# Docking a three-helix minibinder onto an adhesin-like domain

The surface covered here is a shallow, mostly nonpolar patch. Its strands present a floor of aromatic residues, bordered on one side by a loop with a lysine and an isoleucine, and on the other by serines and an aspartate. It belongs to the surface-adhesin protein E-like domain-containing protein from unclassified Limnohabitans, and the sequence shown may be one domain of it. The binder is a 67-residue minibinder. Its structures and binding effects are all computed; plausible as they may be, none has been measured.

Target sequence: MREEEAVQVKTFVSVLAFVTASAQAVEWQLISTSSDLEKKTYWYVDPASIAIQSNVVQARLRTVWSTMQFGPDRIGYQSTTYLNYVDCKHRTIAFTGNTYFQDVASTSEPVHREVELPLSELKFIPVRPGSSGEVRVNYLCRSRSESSNSLT

Starting binder: SLEEELSALLDKLEELKAKYKKTKDPKLKEKYRKQIDETKEKIGKVGEKMGYAPGTYFVELQTVPDQ

Backbone model:
């Protein structure tokens, strides 16, 4: 029984269809890892989120740790999501709106959420050559041209 | 400057991690682990002064990735 065909009867939504970006599930793509003693850190990007904002590339990123992390208030978390910006000309990074999750899948009720600041208030910092931050710069700045072709 | 302080702390962190990996003595491993944790805490404080919180996330941004 396929209700997709049946459900379209009478939908003359005009459909223009709107494109509802809100309907997309996030398909996190792993872009790098690092190892710190017995701990591993994994960085993912949502490729559908990659966009140009002024002179910077914006993307949703997710960080996962193999072990529980603790913030200044000793709140435990194992993953975060956030908005990340890269200035490809100056090769600098800013991020905002960190949301903290106890689960690795980043789907539980957040244990903490930082306010998302507008781009104009963010402080961009350079990253070290060879660092995980540089990998992120390279990925997003190179993916920008390919993502323009596949932002769907 | 905060950027110079950060660079020095990150260099120290990588040096300590290398010592930790080379050492087989459990007591020296524990000593290096404690020094690594202290260095990460200092890096996190520098990151917070630069406007990034929590500092543990900032530390991860600056670390060396796996090959």
């Amino acid at each position: 029984m396929r209700e997709e065909e049946a459900v379209q009867v009478k939908t003359f939504v005009s459909v223009l269809a709107f494109v509802t970006a809100s309907a997309q599930a996030v398909e996190w793509q792993l872009i790098s890892t690092s190892s710190d003693l017995e701990k591993k850190t994994y960085w993912y990007v949502d490729p559908a989120s990659i966009a140009i904002q002024s002179n910077v590339v914006q993307a949703r990123l997710r960080t996962v740790w193999s072990t529980m992390q603790f913030g200044p208030d000793r709140i435990g978390y194992q993953s975060t999501t956030y908005l990340n910006y890269v200035d490809c000309k100056h090769r600098t990074i800013a991020f905002t709106g960190n949301t903290y999750f106890q689960d690795v899948a980043s789907t539980s009720e957040p244990v903490h959420r930082e306010v998302e600041l507008p781009l104009s208030e963010l402080k961009f910092i350079p990253v070290r050559p060879g660092s995980s931050g540089e990998v992120r710069v390279n990925y997003l700045c190179r993916s920008r041209s390919e993502s323009s072709n596949s932002l769907t | 400057s905060l950027e110079e302080e950060l660079s020095a702390l990150l260099d120290k962190l990588e040096e300590l991690k290398a010592k930790y990996k080379k050492t087989k003595d459990p007591k020296l491993k524990e000593k290096y682990r404690k020094q690594i944790d202290e260095t990460k805490e200092k890096i996190g404080k520098v990151g917070e002064k630069m406007g990034y919180a929590p500092g543990t996330y900032f530390v991860e941004l600056q670390t060396v990735p796996d090959q």

In the starting model, the binder's helix 3 lay over the target's aromatic floor, with Y57 against W65, Y82 and F95. Binder Y52 reached target K123 and I125, helix 1 met target R128 and D36, and the binder's C-terminal tail ran along target S131, S132 and T33 to S35. Each mutant below was compared with the baseline, the best design so far, and replaced it only if it was predicted to bind better.

## The exposed side of helix 3

The first mutant carried T56Q/Q62Y, two substitutions on helix 3. It came out ahead in the prediction and became the baseline. T56 had hydrogen-bonded to target Y77, whereas Q56 made only slight contact with Q69 and Y77. Q62 had touched the target's 125–131 loop lightly; Y62 packed against R128 and its side chain hydrogen-bonded to the backbone of P126. The larger aromatic side chain may have helped, but the pair was not separated, so neither substitution can take the credit.

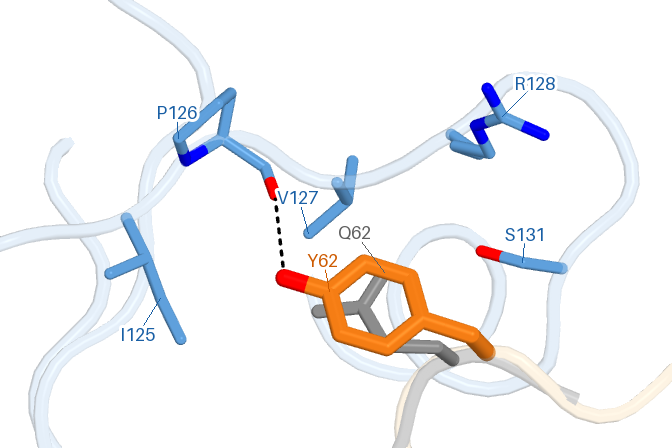
Close-up of Q62Y, with the old side chain in gray, the new one in orange and target residues I125, P126, V127, R128 and S131 in blue. In every panel, a dashed line is a polar contact in that particular model; the discussion ignores those that don't recur across predictions.

## The ridge from K123 to P126

Y52R changed a binder loop residue beside this ridge. The mutant came out behind in the prediction, and the baseline stayed as it was. Y52 had packed on target F95 and hydrogen-bonded through its side chain to the backbone of K123. R52 lay along K123, F124 and I125 and bonded to the backbone of F124, but lost F95. A likely reason is that arginine could not replace the tyrosine ring's aromatic contact.

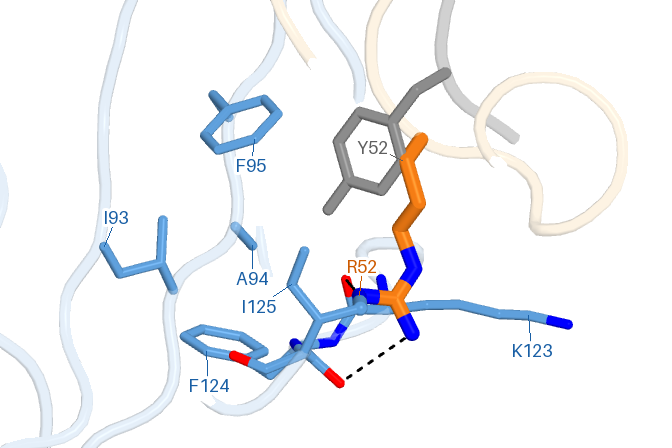
Close-up of Y52R, with target residues I93, A94, F95, K123, F124 and I125.

E3Y lay near the start of helix 1. This mutant was predicted to come out ahead, and it was carried forward as the new baseline. E3 had formed a salt bridge with target K123. Y3 gave that up, packed on K123 and P126, and hydrogen-bonded through its side chain to the backbone of F124. Binder E14 also gained a salt bridge with target R128. The inference is that a broad aromatic side chain suited this ridge better than a single charge pair.

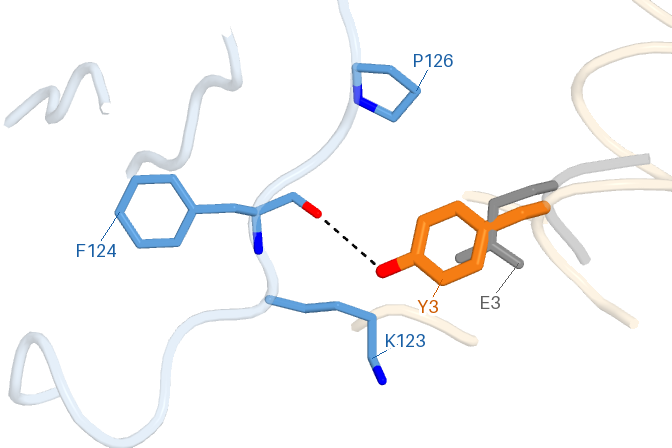
Close-up of E3Y, with target residues K123, F124 and P126.

The next mutant joined Y52D/Y62I, one substitution in the loop and one on helix 3. It fell far behind in the prediction and was not kept. Before the change, Y52 packed on F95 and bonded to the backbone of K123, while Y62 packed on R128 and bonded to the backbone of P126. The model did not place either new side chain reliably, so their contacts cannot be read. Both substitutions removed a tyrosine ring and its hydroxyl, which may have mattered, but their shares are unknown.

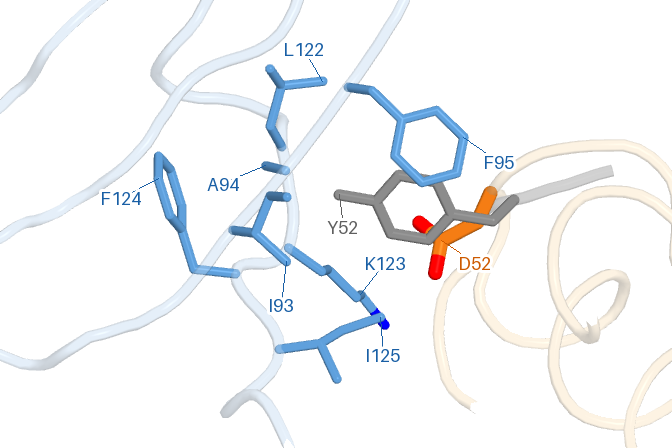
Close-up of Y52D, with target residues I93, A94, F95, L122, K123, F124 and I125.

## The aromatic floor

Y57H fell in the middle of helix 3, directly over the floor. The mutant came out ahead in the prediction and became the baseline. Y57 had packed on target T63, W65, Y82, F95 and N98, with hydrogen bonds to Y82 and N98. H57 kept both bonds and the packing on W65, Y82 and F95, but no longer packed on T63 or N98. Histidine is a smaller aromatic ring that is still polar, which may suit a site offering both rings and bonding partners. The contacts alone do not show why it should be better.

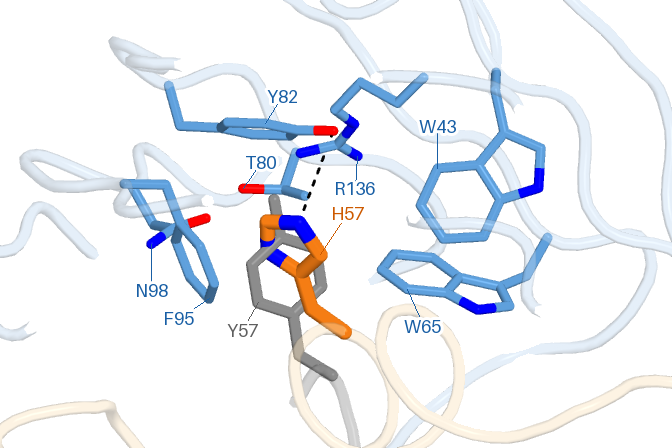
Close-up of Y57H, with target residues W43, W65, T80, Y82, F95, N98 and R136.

## The R128 corner

L10F enlarged a helix 1 side chain facing target R128. It came out far behind in the prediction, leaving the baseline unchanged. L10 and F10 both packed on R128, so the direct contact does not explain the result. Around it, binder E14 lost its salt bridge with R128 and Y3 lost its packing on I125. The bulkier ring may have disturbed these neighbors, though that is only an inference.

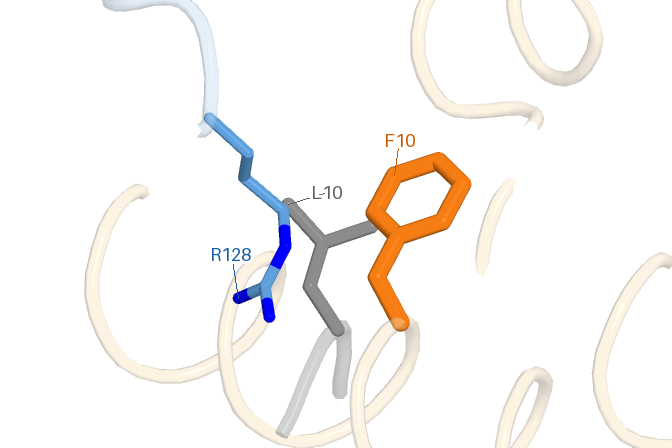
Close-up of L10F, with target residue R128.

## Around F95 and I125

F58A cut back a helix 3 side chain. The mutant was predicted to bind far worse than the baseline, which was retained. F58 had packed on target F95 and I125; A58 held no steady contact, and the whole binder shifted in the model. Y52 lost its bond to the backbone of K123, and the E14 salt bridge with R128 went too. Alanine is probably too small to fill the nonpolar space that phenylalanine occupied.

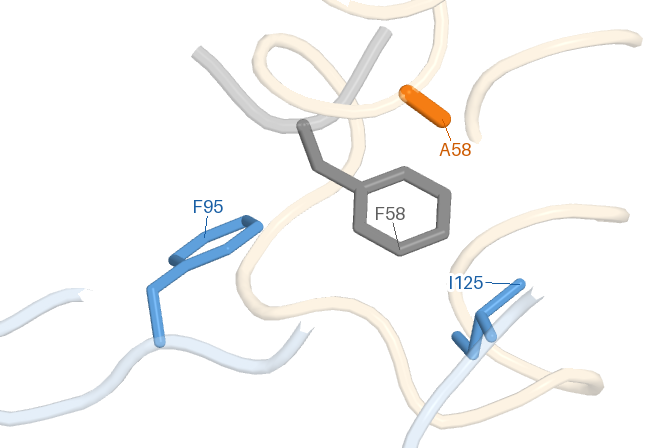
Close-up of F58A, with target residues F95 and I125.

Y62H, one turn further along helix 3, was tried next. It came out behind in the prediction and was set aside. In the current baseline, the Y62 side chain hydrogen-bonded to the backbone of target I93 and packed on I125 and V127. H62 kept only I125. The smaller ring seems to have covered less of the surface here, even though histidine had served at position 57.

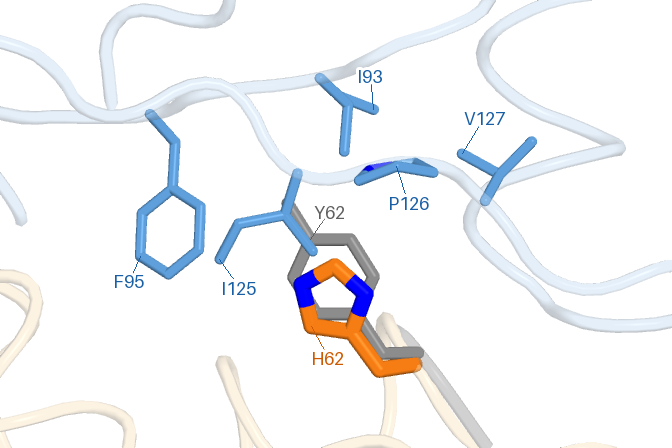
Close-up of Y62H, with target residues I93, F95, I125, P126 and V127.

## The tryptophans and the serine loop

E60N shortened a helix 3 side chain and removed its charge. In the prediction the mutant came out far behind, so the baseline stood. E60 had hydrogen-bonded to target T41 and W65 and packed on W43; N60 made only slight contact with the two tryptophans. The likely reason is reach, since asparagine is one carbon shorter. Farther away, Y62 also lost its bond to the backbone of I93.

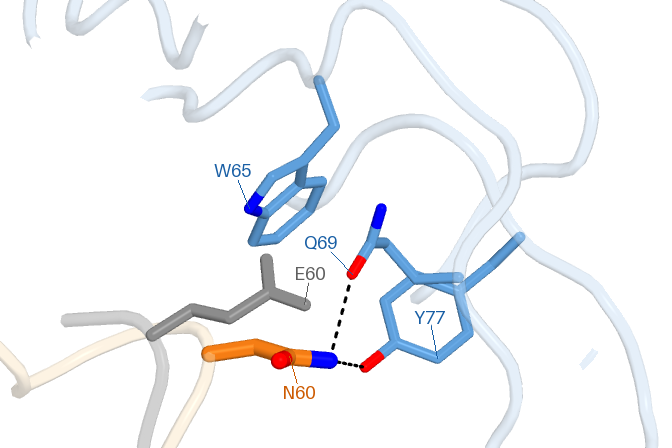
Close-up of E60N, with the old binder laid onto the new pose and target residues W65, Q69 and Y77.

T63P placed a proline in the loop after helix 3. This mutant, too, was predicted to fall far behind, and it was not carried forward. T63 had only brushed target S131 and S132, while P63 gained a backbone-to-backbone hydrogen bond with S132. The local change therefore looks favorable and does not explain the loss. Elsewhere, H57 lost its bond to Y82 and L61 its packing on G133. Proline's rigid ring may have forced the chain into a less suitable path.

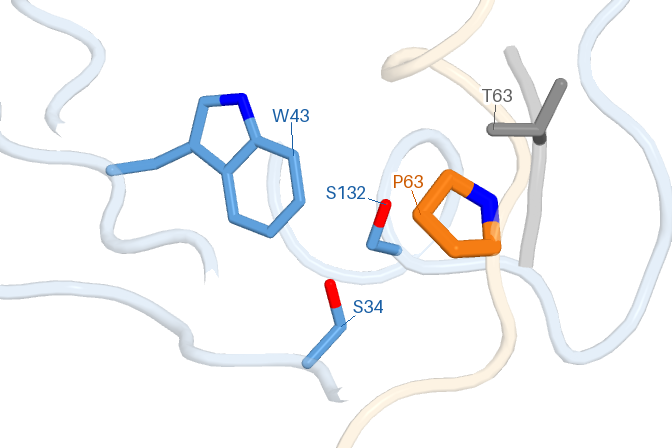
Close-up of T63P, with the old binder laid onto the new pose and target residues S34, W43 and S132.

## From D36 across to I93

K17R/F58Y paired a helix 1 substitution with one on helix 3. The mutant came out behind in the prediction, and the baseline was kept. R17 preserved the salt bridge that K17 had made with target D36. Y58 still packed on I125 but lost the contact F58 had made with F95. An added hydroxyl in a nonpolar site is a plausible cost, although the two substitutions were not tested apart.

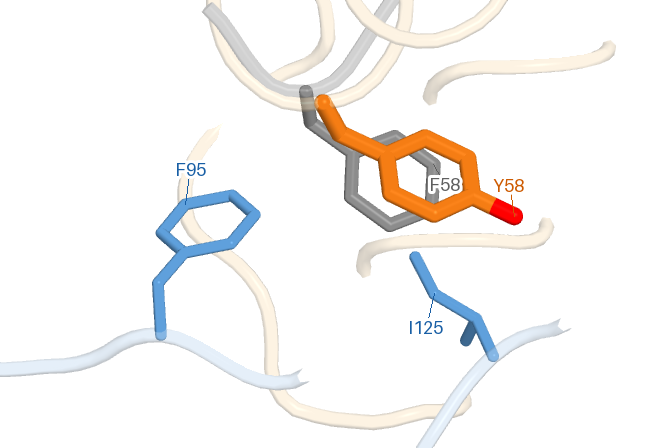
Close-up of F58Y, with target residues F95 and I125.

L61Q put a polar side chain on the buried side of helix 3. It came out far behind in the prediction, with no change to the baseline. L61 had packed on target I93, F95, G133 and R136, and its backbone had bonded with that of G133. Q61 still lay on I93 and F95 and added I125, but its backbone bonds moved to R128 and S131. Y3 meanwhile lost its listed contacts with F124, I125 and P126. Glutamine's polar end probably fits this nonpolar surface poorly.

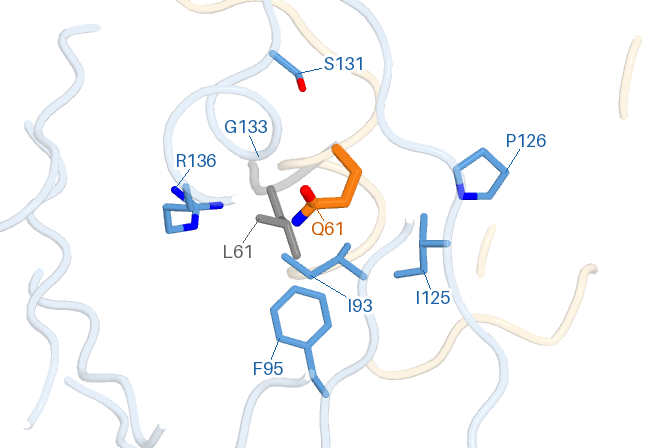
Close-up of L61Q, with target residues I93, F95, I125, P126, S131, G133 and R136.

K17L/E60D changed one charged residue on each of helices 1 and 3. The mutant was behind the baseline in the prediction and was dropped. L17 packed on target L37 but lost the salt bridge with D36. D60 kept W43 and the bond to W65 and gained a salt bridge with K39, yet it lost T41 and sat near the like-charged D36. Loss of the K17 charge pair and repulsion at D60 could both have contributed; the mutant does not separate them.

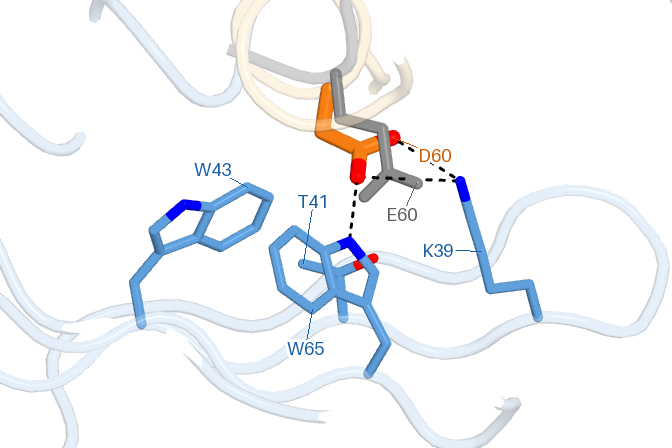
Close-up of E60D, with target residues K39, T41, W43 and W65.

## The glycine and serine turn

V64L enlarged a side chain in the binder's C-terminal loop. The mutant came out far behind in the prediction, and the baseline held. V64 had packed on target G130 and S131. L64 made only light contact with S34, S35, G130 and S132, while Y3 and M50 both lost I125. Leucine, one carbon larger, may simply be too big for this close approach.

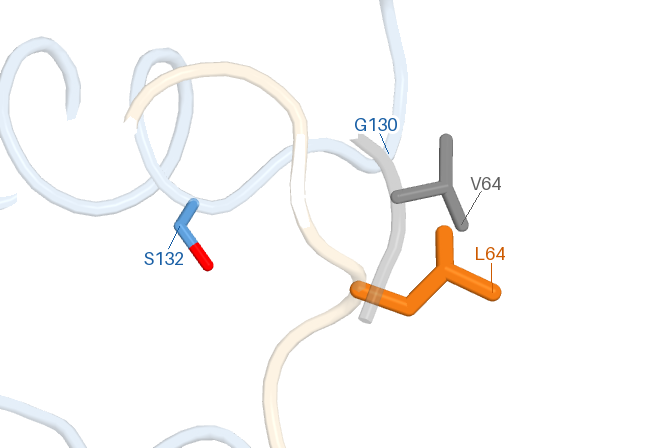
Close-up of V64L, with the old binder laid onto the new pose and target residues G130 and S132.

## The ridge and the floor's edge

Y3D returned a negative charge to position 3. It came out far behind in the prediction and was not kept. Y3 had bonded through its side chain to the backbone of F124 and packed on I125 and P126. D3 formed a salt bridge with target K123 but lost all of that. As with the earlier glutamate, the charge pair appears to be a weaker use of this site than an aromatic ring.

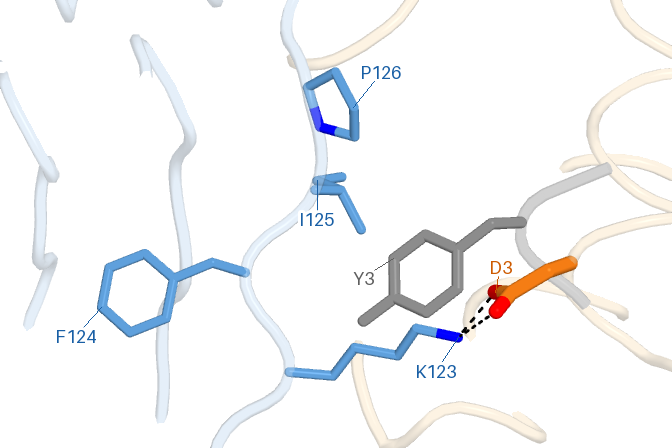
Close-up of Y3D, with target residues K123, F124, I125 and P126.

Y52D/F58E set two acidic residues where two aromatic ones had been. The mutant fell far behind in the prediction, and the baseline remained. Y52 had packed on F95 and I125 and bonded to the backbone of K123; D52 had no steady contact. F58 had packed on F95 and I125, and E58 kept only F95. Charged side chains are a poor match for this nonpolar area, but the loss cannot be divided between them.

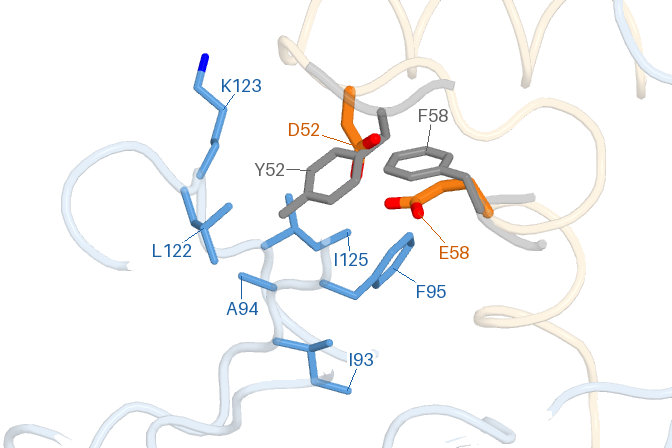
Close-up of Y52D/F58E, with target residues I93, A94, F95, L122, K123 and I125.

The best design therefore carried E3Y/T56Q/Y57H/Q62Y relative to the start, and it was predicted to come out far ahead of it.

Final binder: SLYEELSALLDKLEELKAKYKKTKDPKLKEKYRKQIDETKEKIGKVGEKMGYAPGQHFVELYTVPDQ

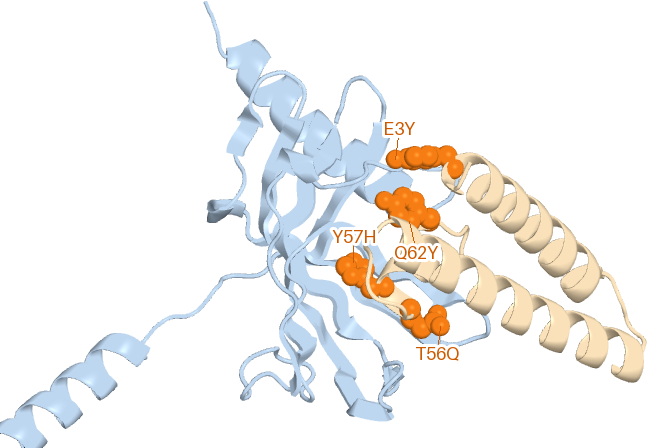
The whole final complex, with the target in pale blue, the binder in pale orange and the side chains that differ from the start as orange spheres.

## What this surface asks of a binder

The predictions favor an aromatic, largely nonpolar face on helix 3, anchored over target F95 and I125. Position 58 did best as phenylalanine: alanine alone was far worse, and tyrosine and glutamate appeared only in pairs that lost. Position 61 favored leucine over glutamine. Position 57 favored a histidine that can pack on the floor and still hydrogen-bond to Y82 and N98.

Along the K123 to P126 ridge, tyrosine was favored at position 3 over both acidic residues, despite the lysine nearby. Tyrosine also did better than arginine at position 52 and histidine at position 62. Aspartate at 52 and isoleucine at 62 were tested only in combinations, so the evidence against them is less direct.

At the edges, glutamate at position 60 had the reach and polarity to meet T41 and W65; asparagine was far worse, while the case against aspartate is clouded by its partner. A positive charge at position 17 can pair with D36, but no mutant tested that position alone. Leucine at 10, threonine at 63 and valine at 64 were each favored over the single alternative tried, which suggests caution with added bulk or proline there. The value of glutamine at 56 remains open, because it arrived together with Y62.